# Reshaping a nanobody against a molybdopterin synthase sulfur carrier subunit

An aspartate sits on a helix, its negative charge exposed beside a patch of leucines and isoleucines. It marks the site considered here on the target, the molybdopterin synthase sulfur carrier subunit of a Euryarchaeota archaeon. The binder is a 126-residue nanobody.

Target sequence: MANYVGCRGTFNCGKPPVLIVASIGEGSFPIRVNGRLAEEFGVSRLSLTVRTPATILDVLDALGTEYPESISTIGEAIPFVSGRHKNATEKLQSGQEITLLMPAAGG

Starting nanobody: QVQLVESGGGLVQAGDSLRLSCAASGRTLGILTMAWFRQAPGKEREFVAAIRRILGVTYYADSVRGRFTISKDNAKNTVNLRMNSLKSEDTAIYYCAATTTPIGGGVPEPEAYQYWGQGTQVTVSS

Backbone model:
């Protein structure tokens, strides 16, 4: 079915199925990176705009779009928000800074 | 620019297991999410399962949770769907899908995926 045809899947005819139902918008998230990520990105700080509500994983996906050759390195990083390690599926609040720390080599 | 080829479909009996594979080729570097959808005759295409490349996070439709497992074979650039405890309601054409754009909350939405395979038929008889 085309996304905008009829009343299928929503009460508001003519609208596509929404990706995020409750409060769709965009949010800008500051990101700090270190180690190999900073080397691959060429910067240690950046900001990304993503659709909200967003999780850390959504921000990491957006990084992967900006830096497709770094997707595997992004996956190795440990995400922190407000100085605390966060699960990738945890929701972000507007404007929260995300820090991606590369694990120590050789461990 | 990305080609997806499904394999592993067939005719099985209720209670059997089956494993589907989806091989990606072409410009696969930017793939962020791969998924399985299915479509039974006369019904809309429905989400089955997905796996995100970053951190390997998996998603399942409620109707298959606990019975199906999506996984990635990094060596072969493939995504697999192991289907256990098959029911007649699982009969459908199964499609592999992929996207190179951030998907957000759109994991179960067919419109979020840019690339699609031709499909493989799974038929579960009782």
């Amino acid at each position: 079915m085309a996304n905008y045809v009829g009343c299928r899947g929503t009460f508001n005819c003519g609208k596509p199925p929404v990706l995020i139902v409750a409060s769709i918008g965009e949010g800008s998230f500051p990101i700090r990176v270190n180690g190999r990520l900073a080397e691959e990105f060429g910067v240690s700080r950046l900001s990304l705009t993503v659709r909200t509500p967003a999780t850390i994983l959504d921000v990491l996906d957006a990084l992967g779009t900006e830096y497709p050759e770094s997707i595997s390195t992004i996956g190795e990083a440990i995400p922190f928000v407000s100085g605390r390690h966060k699960n990738a599926t945890e929701k972000l609040q507007s404007g929260q800074e995300i820090t991606l720390l590369m694990p120590a080599a050789g461990g | 620019q990305v080609q997806l080829v499904e394999s592993g479909g067939g005719l099985v009996q209720a209670g059997d297991s089956l494993r589907l594979s989806c091989a990606a080729s072409g410009r696969t570097l930017g793939i962020l999410t791969m998924a399985w959808f299915r479509q039974a005759p006369g019904k809309e295409r429905e989400f089955v399962a997905a796996i995100r490349r970053i951190l390997g996070v998996t998603y399942y439709a409620d109707s298959v949770r606990g019975r199906f497992t999506i996984s990635k074979d990094n060596a072969k650039n493939t995504v697999n769907l192991r289907m256990n405890s098959l029911k007649s309601e699982d009969t459908a054409i199964y499609y592999c899908a992929a996207t190179t754009t951030p998907i957000g909350g759109g994991v179960p939405e067919p419109e979020a995926y840019q690339y699609w395979g031709q499909g493989t038929q799974v038929t579960v008889s009782s």

Every structure and every verdict on binding here comes from a computed prediction of the interface, not from measurement. Residues are numbered sequentially along each chain, not by an antibody scheme.

That aspartate is the target's Asp61, and all three binding loops of the nanobody meet it: CDR1 through Leu32, CDR2 through Arg52 and CDR3 through Pro102. Each variant is compared with the working design, the best one found so far.

## 1. Gly105→Val

The binder's Gly105, in CDR3, has no stable contact with the target. If valine is introduced here, binding is predicted to stay about the same. Valine finds no lasting partner either, while a few CDR2 contacts rearrange. The working design keeps glycine.

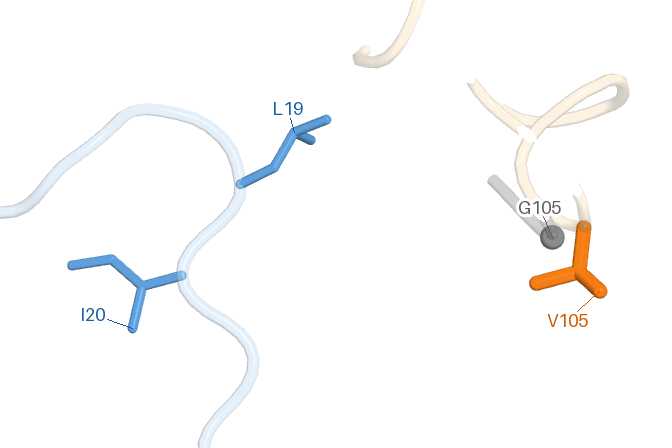
Gly105→Val with target Leu19 and Ile20, showing the old residue in gray, the new one in orange and the target's residues in blue. Dashes in these pictures mark polar contacts in a single prediction; the text goes by what most predictions agree on, which may be fewer bonds.

## 2. Gly106→Asp

The next CDR3 residue, Gly106, also lacks a regular partner. Following its replacement by aspartate, the nanobody is predicted to bind more strongly. The pose shifts, yet Asp106 makes no persistent contact, so the contacts leave the gain unexplained. Asp106 enters the working design.

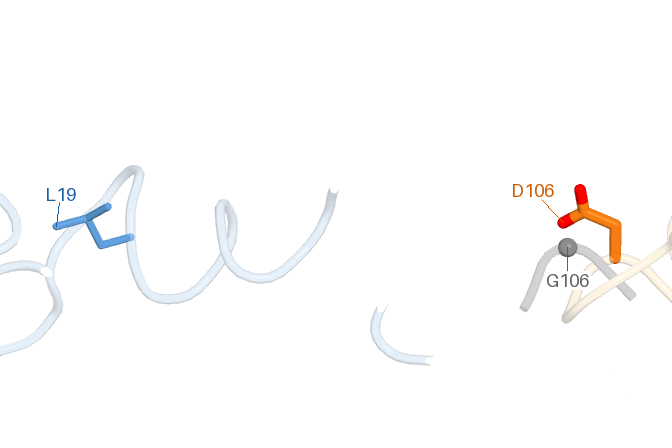
Gly106→Asp, shown with target Leu19.

## 3. Leu29→Trp

Leu29, in CDR1, grazes the target's helical Pro68, Glu69 and Ile71. On this prediction, tryptophan would make binding far weaker. No reliable pose emerges, perhaps because the large indole ring is hard to fit against the helix. Leucine stays.

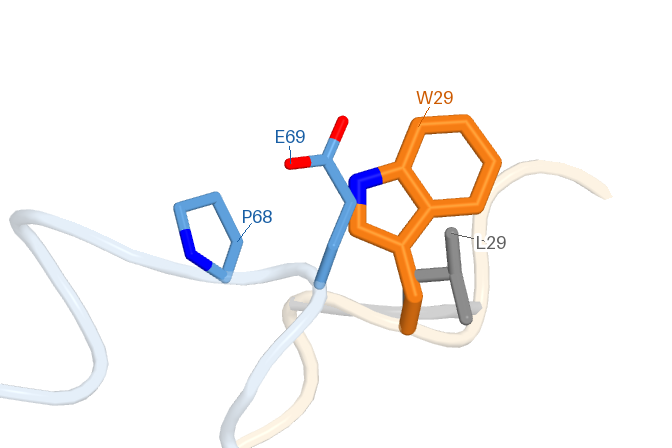
Leu29→Trp laid onto the earlier design's pose, with target Pro68 and Glu69.

## 4. Arg52→Phe

Arg52, in CDR2, rests against the target's Leu57 and forms a salt bridge with its Asp61. If phenylalanine is introduced, predicted binding weakens sharply. The nanobody can no longer be placed with confidence. A plausible reason is that the ring offers hydrophobic surface but no charge to pair with aspartate. Arginine is retained.

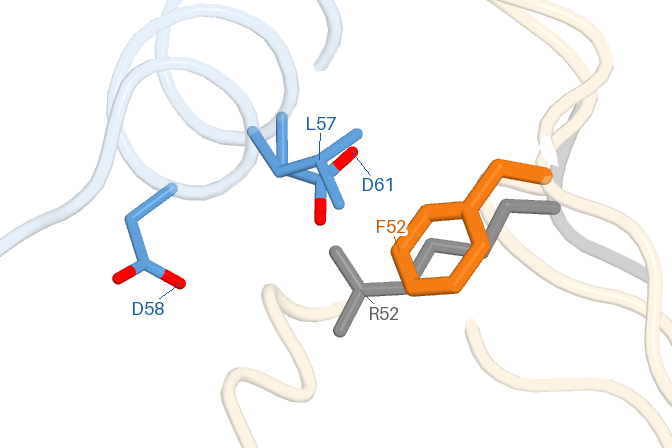
Arg52→Phe, with target Leu57, Asp58 and Asp61.

## 5. Leu55→Tyr + Gln114→Asp

Leu55, in CDR2, lies against the target's Leu60 and Ala88, while Gln114, in CDR3, has no stable contact. Following both substitutions, the nanobody is predicted to bind far more strongly.

Tyr55 keeps leucine's partners, adds the target's Gly75 and Pro79, and hydrogen-bonds to the backbone of its Ala77. The binder's Pro102 also picks up target Ala62 and Thr65, whereas Asp114 stays unengaged. Tyrosine's broad ring and polar tip suggest an explanation, although this pair cannot separate the two effects. Both substitutions are carried forward.

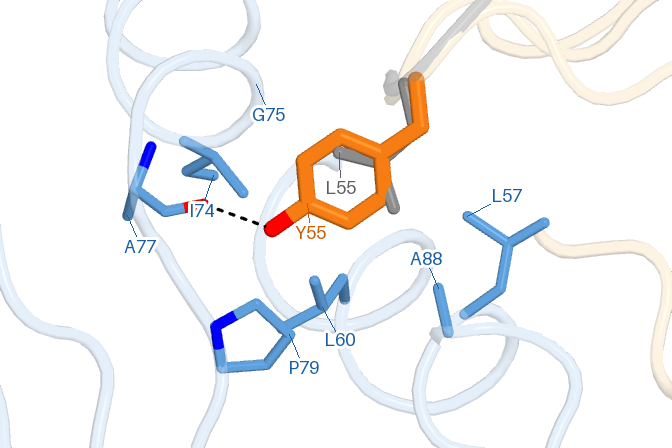
Leu55→Tyr among target Leu60, Gly75, Ala77, Pro79 and Ala88.

## 6. Tyr55→Gly

The binder's Tyr55 now spans the target surface from Leu60 to Pro79. On this prediction, glycine would make binding much weaker. With no side chain, the position loses both its packing and its hydrogen bond, which probably accounts for the drop. Tyrosine stays.

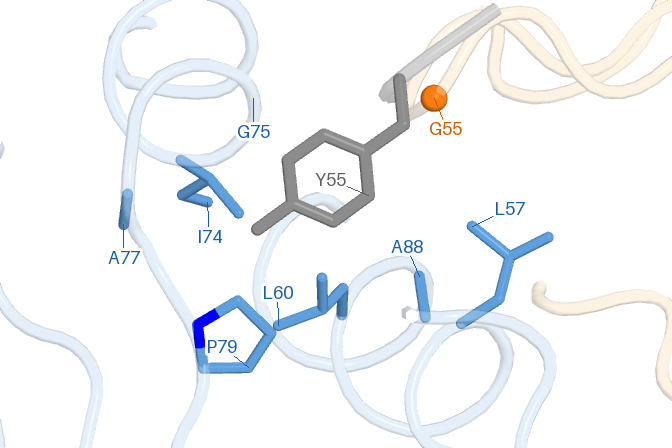
Tyr55→Gly, with target Leu60, Ala77 and Pro79.

## 7. Tyr55→Phe + Tyr59→Lys

In CDR2, Tyr55 bonds to the target's Ala77 backbone and Tyr59 brushes its Leu57. If phenylalanine and lysine are introduced together, binding is expected to weaken greatly.

The pose shifts: Phe55 meets target Leu60, Ile74 and Gly75 without the hydrogen bond, Lys59 has no lasting partner, and the binder's Leu29 and Leu32 lose contacts. Either substitution could be responsible, and neither is kept.

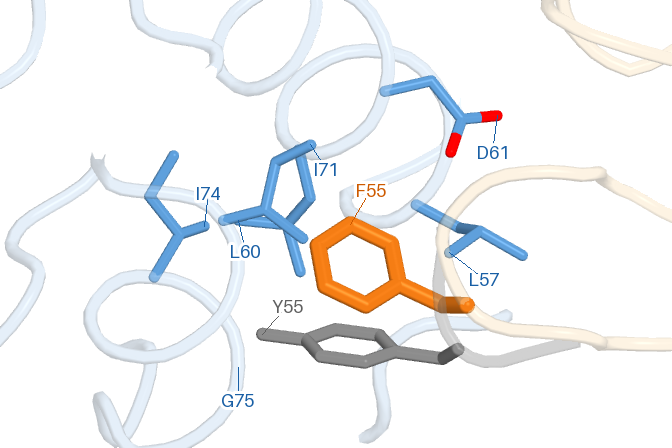
Tyr55→Phe, with the old binder laid onto the new pose beside target Leu60, Ile74 and Gly75.

## 8. Gly105→Arg

In the current working design, the backbone of Gly105 hydrogen-bonds to the target's Asp58. Following substitution with arginine, the nanobody is predicted to bind more strongly.

That bond disappears, and Arg105 only skims the target's Thr52 and Pro53, but the binder's Asp106 gains a salt bridge with target Arg51. The benefit may therefore be indirect, with arginine favoring a loop shape that brings its neighbor to an opposite charge. Arg105 joins the working design.

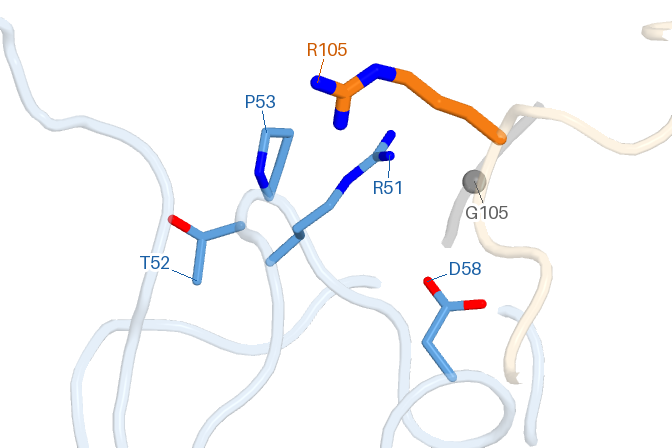
Gly105→Arg, with target Arg51, Thr52, Pro53 and Asp58.

## 9. Tyr55→Ser

The ring of the binder's Tyr55 contacts target Leu60, Gly75, Pro79 and Ala88. On this prediction, serine would make binding far weaker. The pose moves, and Ser55 only just reaches the target's Leu57 and Leu60. A hydroxyl apparently does little here without a ring to hold it out to the target's backbone. Tyrosine is retained.

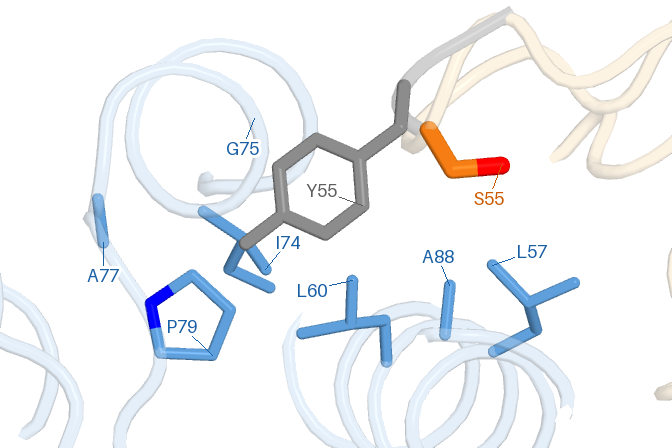
Tyr55→Ser, with target Leu57, Leu60 and Ala77.

## 10. Leu29→Val

The binder's Leu29 leans on the target's Pro68 and Glu69. If valine is introduced, predicted binding stays about the same. The shorter side chain keeps only the contact with Glu69, suggesting that reaching Pro68 from here adds little. The working design is unchanged.

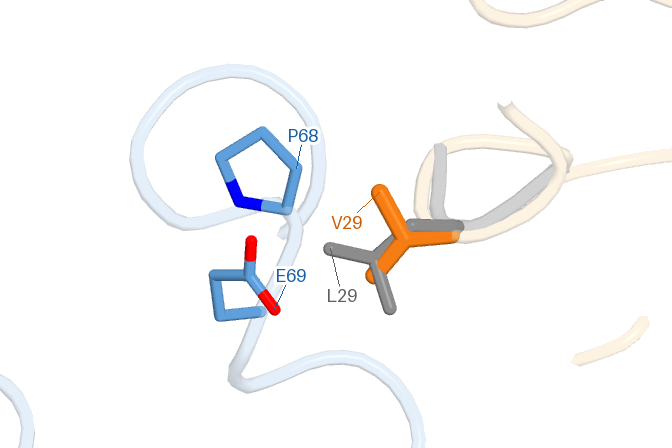
Leu29→Val beside target Pro68 and Glu69.

## 11. Ile54→His + Tyr55→Met

Ile54, next to Tyr55 in CDR2, nestles among the target's Leu57, Leu60, Ile71 and Ile74, while the tyrosine covers the adjoining surface. Following the two substitutions, the nanobody is predicted to bind much more weakly. Its placement becomes uncertain. Histidine brings polarity to a hydrophobic patch and methionine lacks tyrosine's hydroxyl, so both may contribute. Neither is adopted.

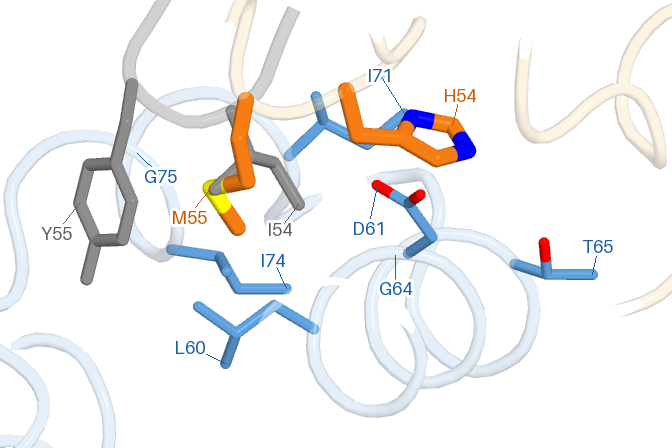
Ile54→His + Tyr55→Met, with target Leu60, Asp61, Ile71 and Ile74.

## 12. Tyr55→Phe

This substitution removes only the hydroxyl of the binder's Tyr55, the residue bonded to target Ala77. On this prediction, phenylalanine would make binding weaker. The ring still contacts the target's Leu60, Gly75, Pro79 and Ala88, which points to the missing hydrogen bond as the cost. The penalty is smaller than with serine or glycine, so ring and hydroxyl both seem to matter. Tyrosine stays.

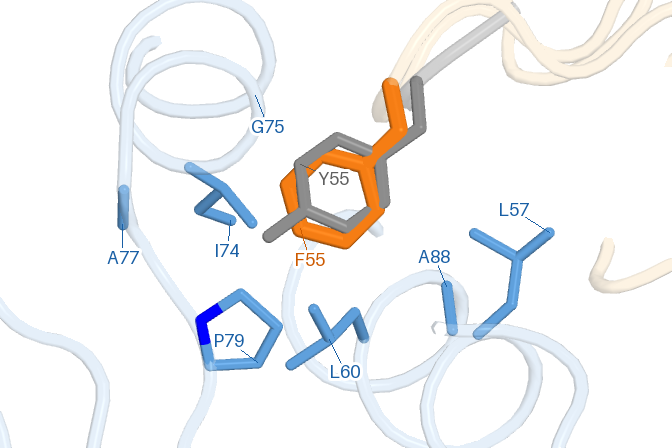
Tyr55→Phe among target Leu60, Gly75, Ala77, Pro79 and Ala88.

## 13. Gly30→Tyr + Tyr55→Ala

Gly30, in CDR1, lightly touches the target's Pro68 and Ile71, while Tyr55 sits against its Leu60 and Pro79. If both substitutions are introduced, binding is expected to weaken severely. There is no dependable pose to inspect. Losing the ring at 55 could be enough, as the glycine and serine variants suggest, so the effect of Tyr30 remains unknown. The pair is set aside.

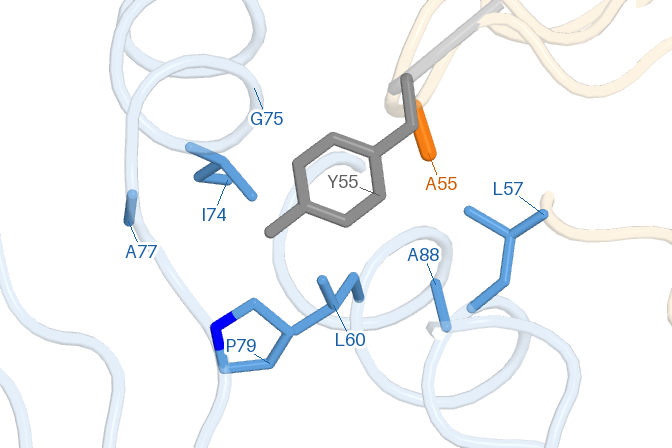
Tyr55→Ala laid onto the earlier design's pose, with target Leu60, Ala77 and Pro79.

## 14. Arg52→Glu

The binder's Arg52 now forms salt bridges with target Asp58 and Asp61 and lies along Leu57. Following the charge reversal, the nanobody is predicted to bind far more weakly.

Glu52 keeps the leucine contact but loses the salt bridges. In a shifted pose, the binder's Arg53 takes over target Asp61, and Leu32 in CDR1 loses its packing. Together with the phenylalanine variant, this suggests that the acidic helix calls for a positive charge at binder position 52. Arginine remains.

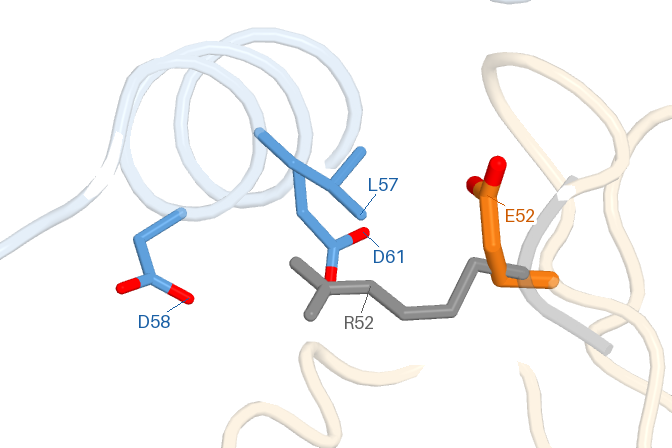
Arg52→Glu, with target Leu57, Asp58 and Asp61.

## 15. Leu32→Ser + Asp106→Gln

The binder's Leu32 presses against target Asp61 and Ile71, and its Asp106 pairs with target Arg51. On this prediction, the two substitutions would make binding much weaker. No trustworthy pose results. Hydrophobic bulk and a negative charge vanish together, so their shares of the loss cannot be separated. Neither substitution is kept.

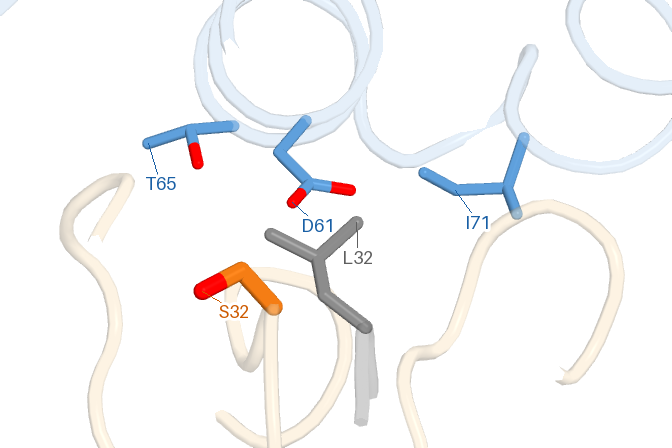
Leu32→Ser, with target Asp61, Thr65 and Ile71.

## 16. Ile54→Tyr

The binder's Ile54 occupies the patch formed by target Leu57, Leu60, Ile71 and Ile74. If tyrosine is introduced, predicted binding weakens.

Tyr54 trades target Leu57 for Gly75 and hydrogen-bonds to the Ile71 backbone. Meanwhile, the binder's Tyr55 makes the opposite trade, and its Arg53 loses a hydrogen bond to target Ser72. The larger ring seems to disturb its neighbors more than its new bond can repay. Isoleucine stays.

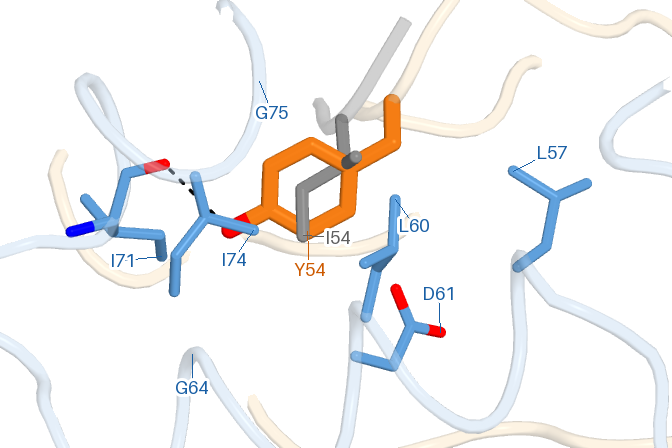
Ile54→Tyr among target Leu57, Leu60, Ile71, Ile74 and Gly75.

## 17. Leu29→Tyr + Gly30→Trp

In CDR1, Leu29 contacts the target's Pro68 and Glu69, and Gly30 grazes its Pro68 and Ile71. Following both substitutions, the nanobody is predicted to bind far more weakly.

Trp30 settles against target Pro68, but Tyr29 has no stable contact, and the binder's Leu32, Arg53 and Pro102 lose interactions. The added bulk may unsettle the wider interface, though neither ring can be blamed alone. The working design is unchanged.

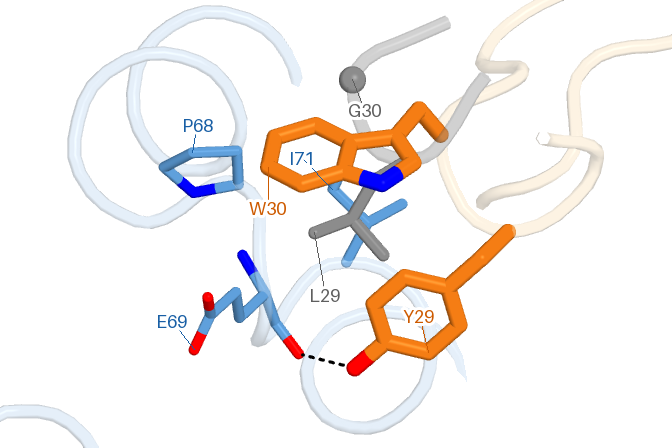
Leu29→Tyr + Gly30→Trp, with target Pro68, Glu69 and Ile71.

## 18. Tyr55→Leu

Here the binder's Tyr55, with its broad packing and bond to target Ala77, reverts to the starting residue. On this prediction, leucine would make binding far weaker. Leu55 holds only the target's Gly75. Because the binder's Asp114 is still present, this reversal isolates tyrosine and supports it as the likely source of the gain in variant 5. Tyrosine is kept.

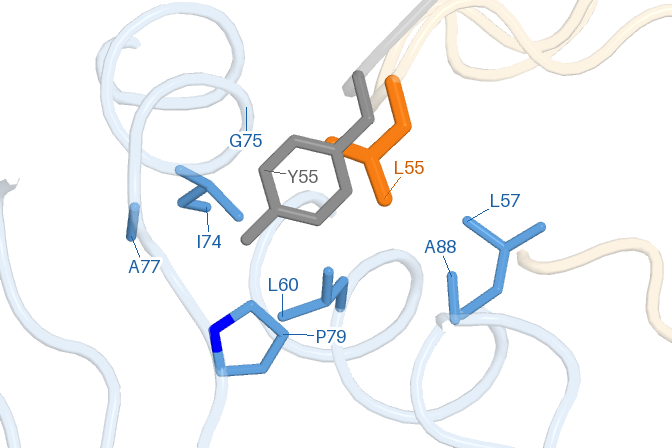
Tyr55→Leu, with target Leu60, Gly75, Ala77 and Pro79.

## 19. Pro102→Asn

Pro102, in CDR3, lies on the target's helical Asp61, Ala62 and Thr65. If asparagine is introduced, binding is predicted to weaken.

Asn102 gives up target Thr65 but contacts Asp58 and hydrogen-bonds to its backbone, while the backbone of binder Ile103 bonds to target Arg51. The contacts alone do not explain the decline, but proline's rigidity may help hold the loop in shape. Proline stays.

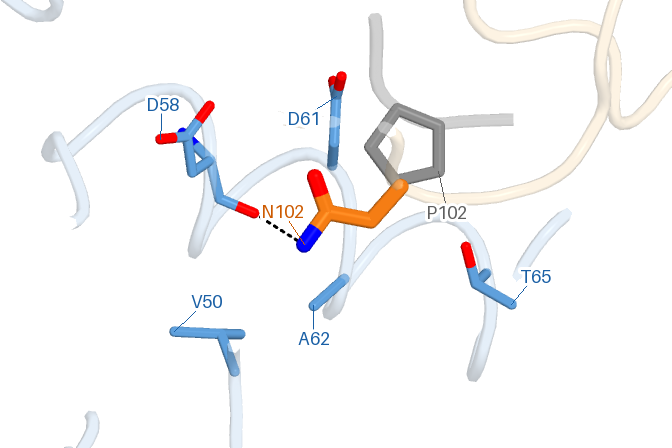
Pro102→Asn, with target Asp58, Asp61, Ala62 and Thr65.

## The resulting design

The best design overall is variant 8, which carries Leu55→Tyr + Gly105→Arg + Gly106→Asp + Gln114→Asp. Its interface is modelled with confidence, and it is predicted to bind far more strongly than the starting nanobody.

Final sequence: QVQLVESGGGLVQAGDSLRLSCAASGRTLGILTMAWFRQAPGKEREFVAAIRRIYGVTYYADSVRGRFTISKDNAKNTVNLRMNSLKSEDTAIYYCAATTTPIGRDVPEPEAYDYWGQGTQVTVSS

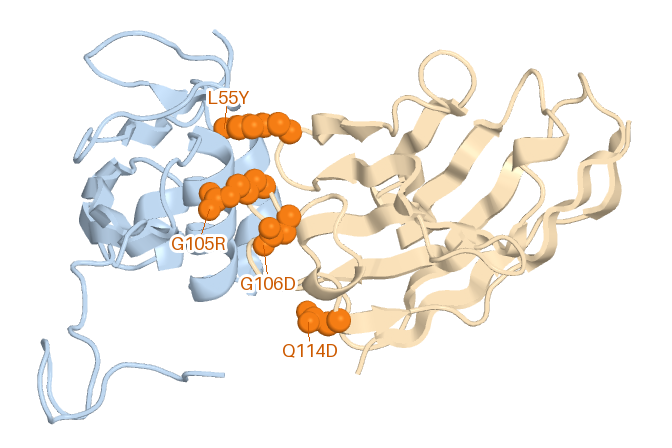
The whole final complex, with the target in pale blue, the binder in pale orange and the side chains that differ from the start as orange spheres.

## What this target wants from a binder

The predictions favor an interface centered on CDR2. Binder position 52 calls for a positive side chain facing the target's Asp58 and Asp61, and position 54 for a compact hydrophobic one among its leucines and isoleucines. At 55, tyrosine outperforms every alternative tried, apparently by combining ring packing with a hydrogen bond to the target's Ala77 backbone.

Around this core, they favor leucine or valine at binder position 29, proline at 102, and arginine at 105 beside an Asp106 that can reach target Arg51. The binder's Leu32 also supplies packing, although it is never tested alone.

They argue against bulky aromatics around binder positions 29 and 30, against losing the positive charge at 52, and against stripping the ring or hydroxyl from 55. At 54 and 102, they favor keeping the existing fit over adding a hydrogen bond.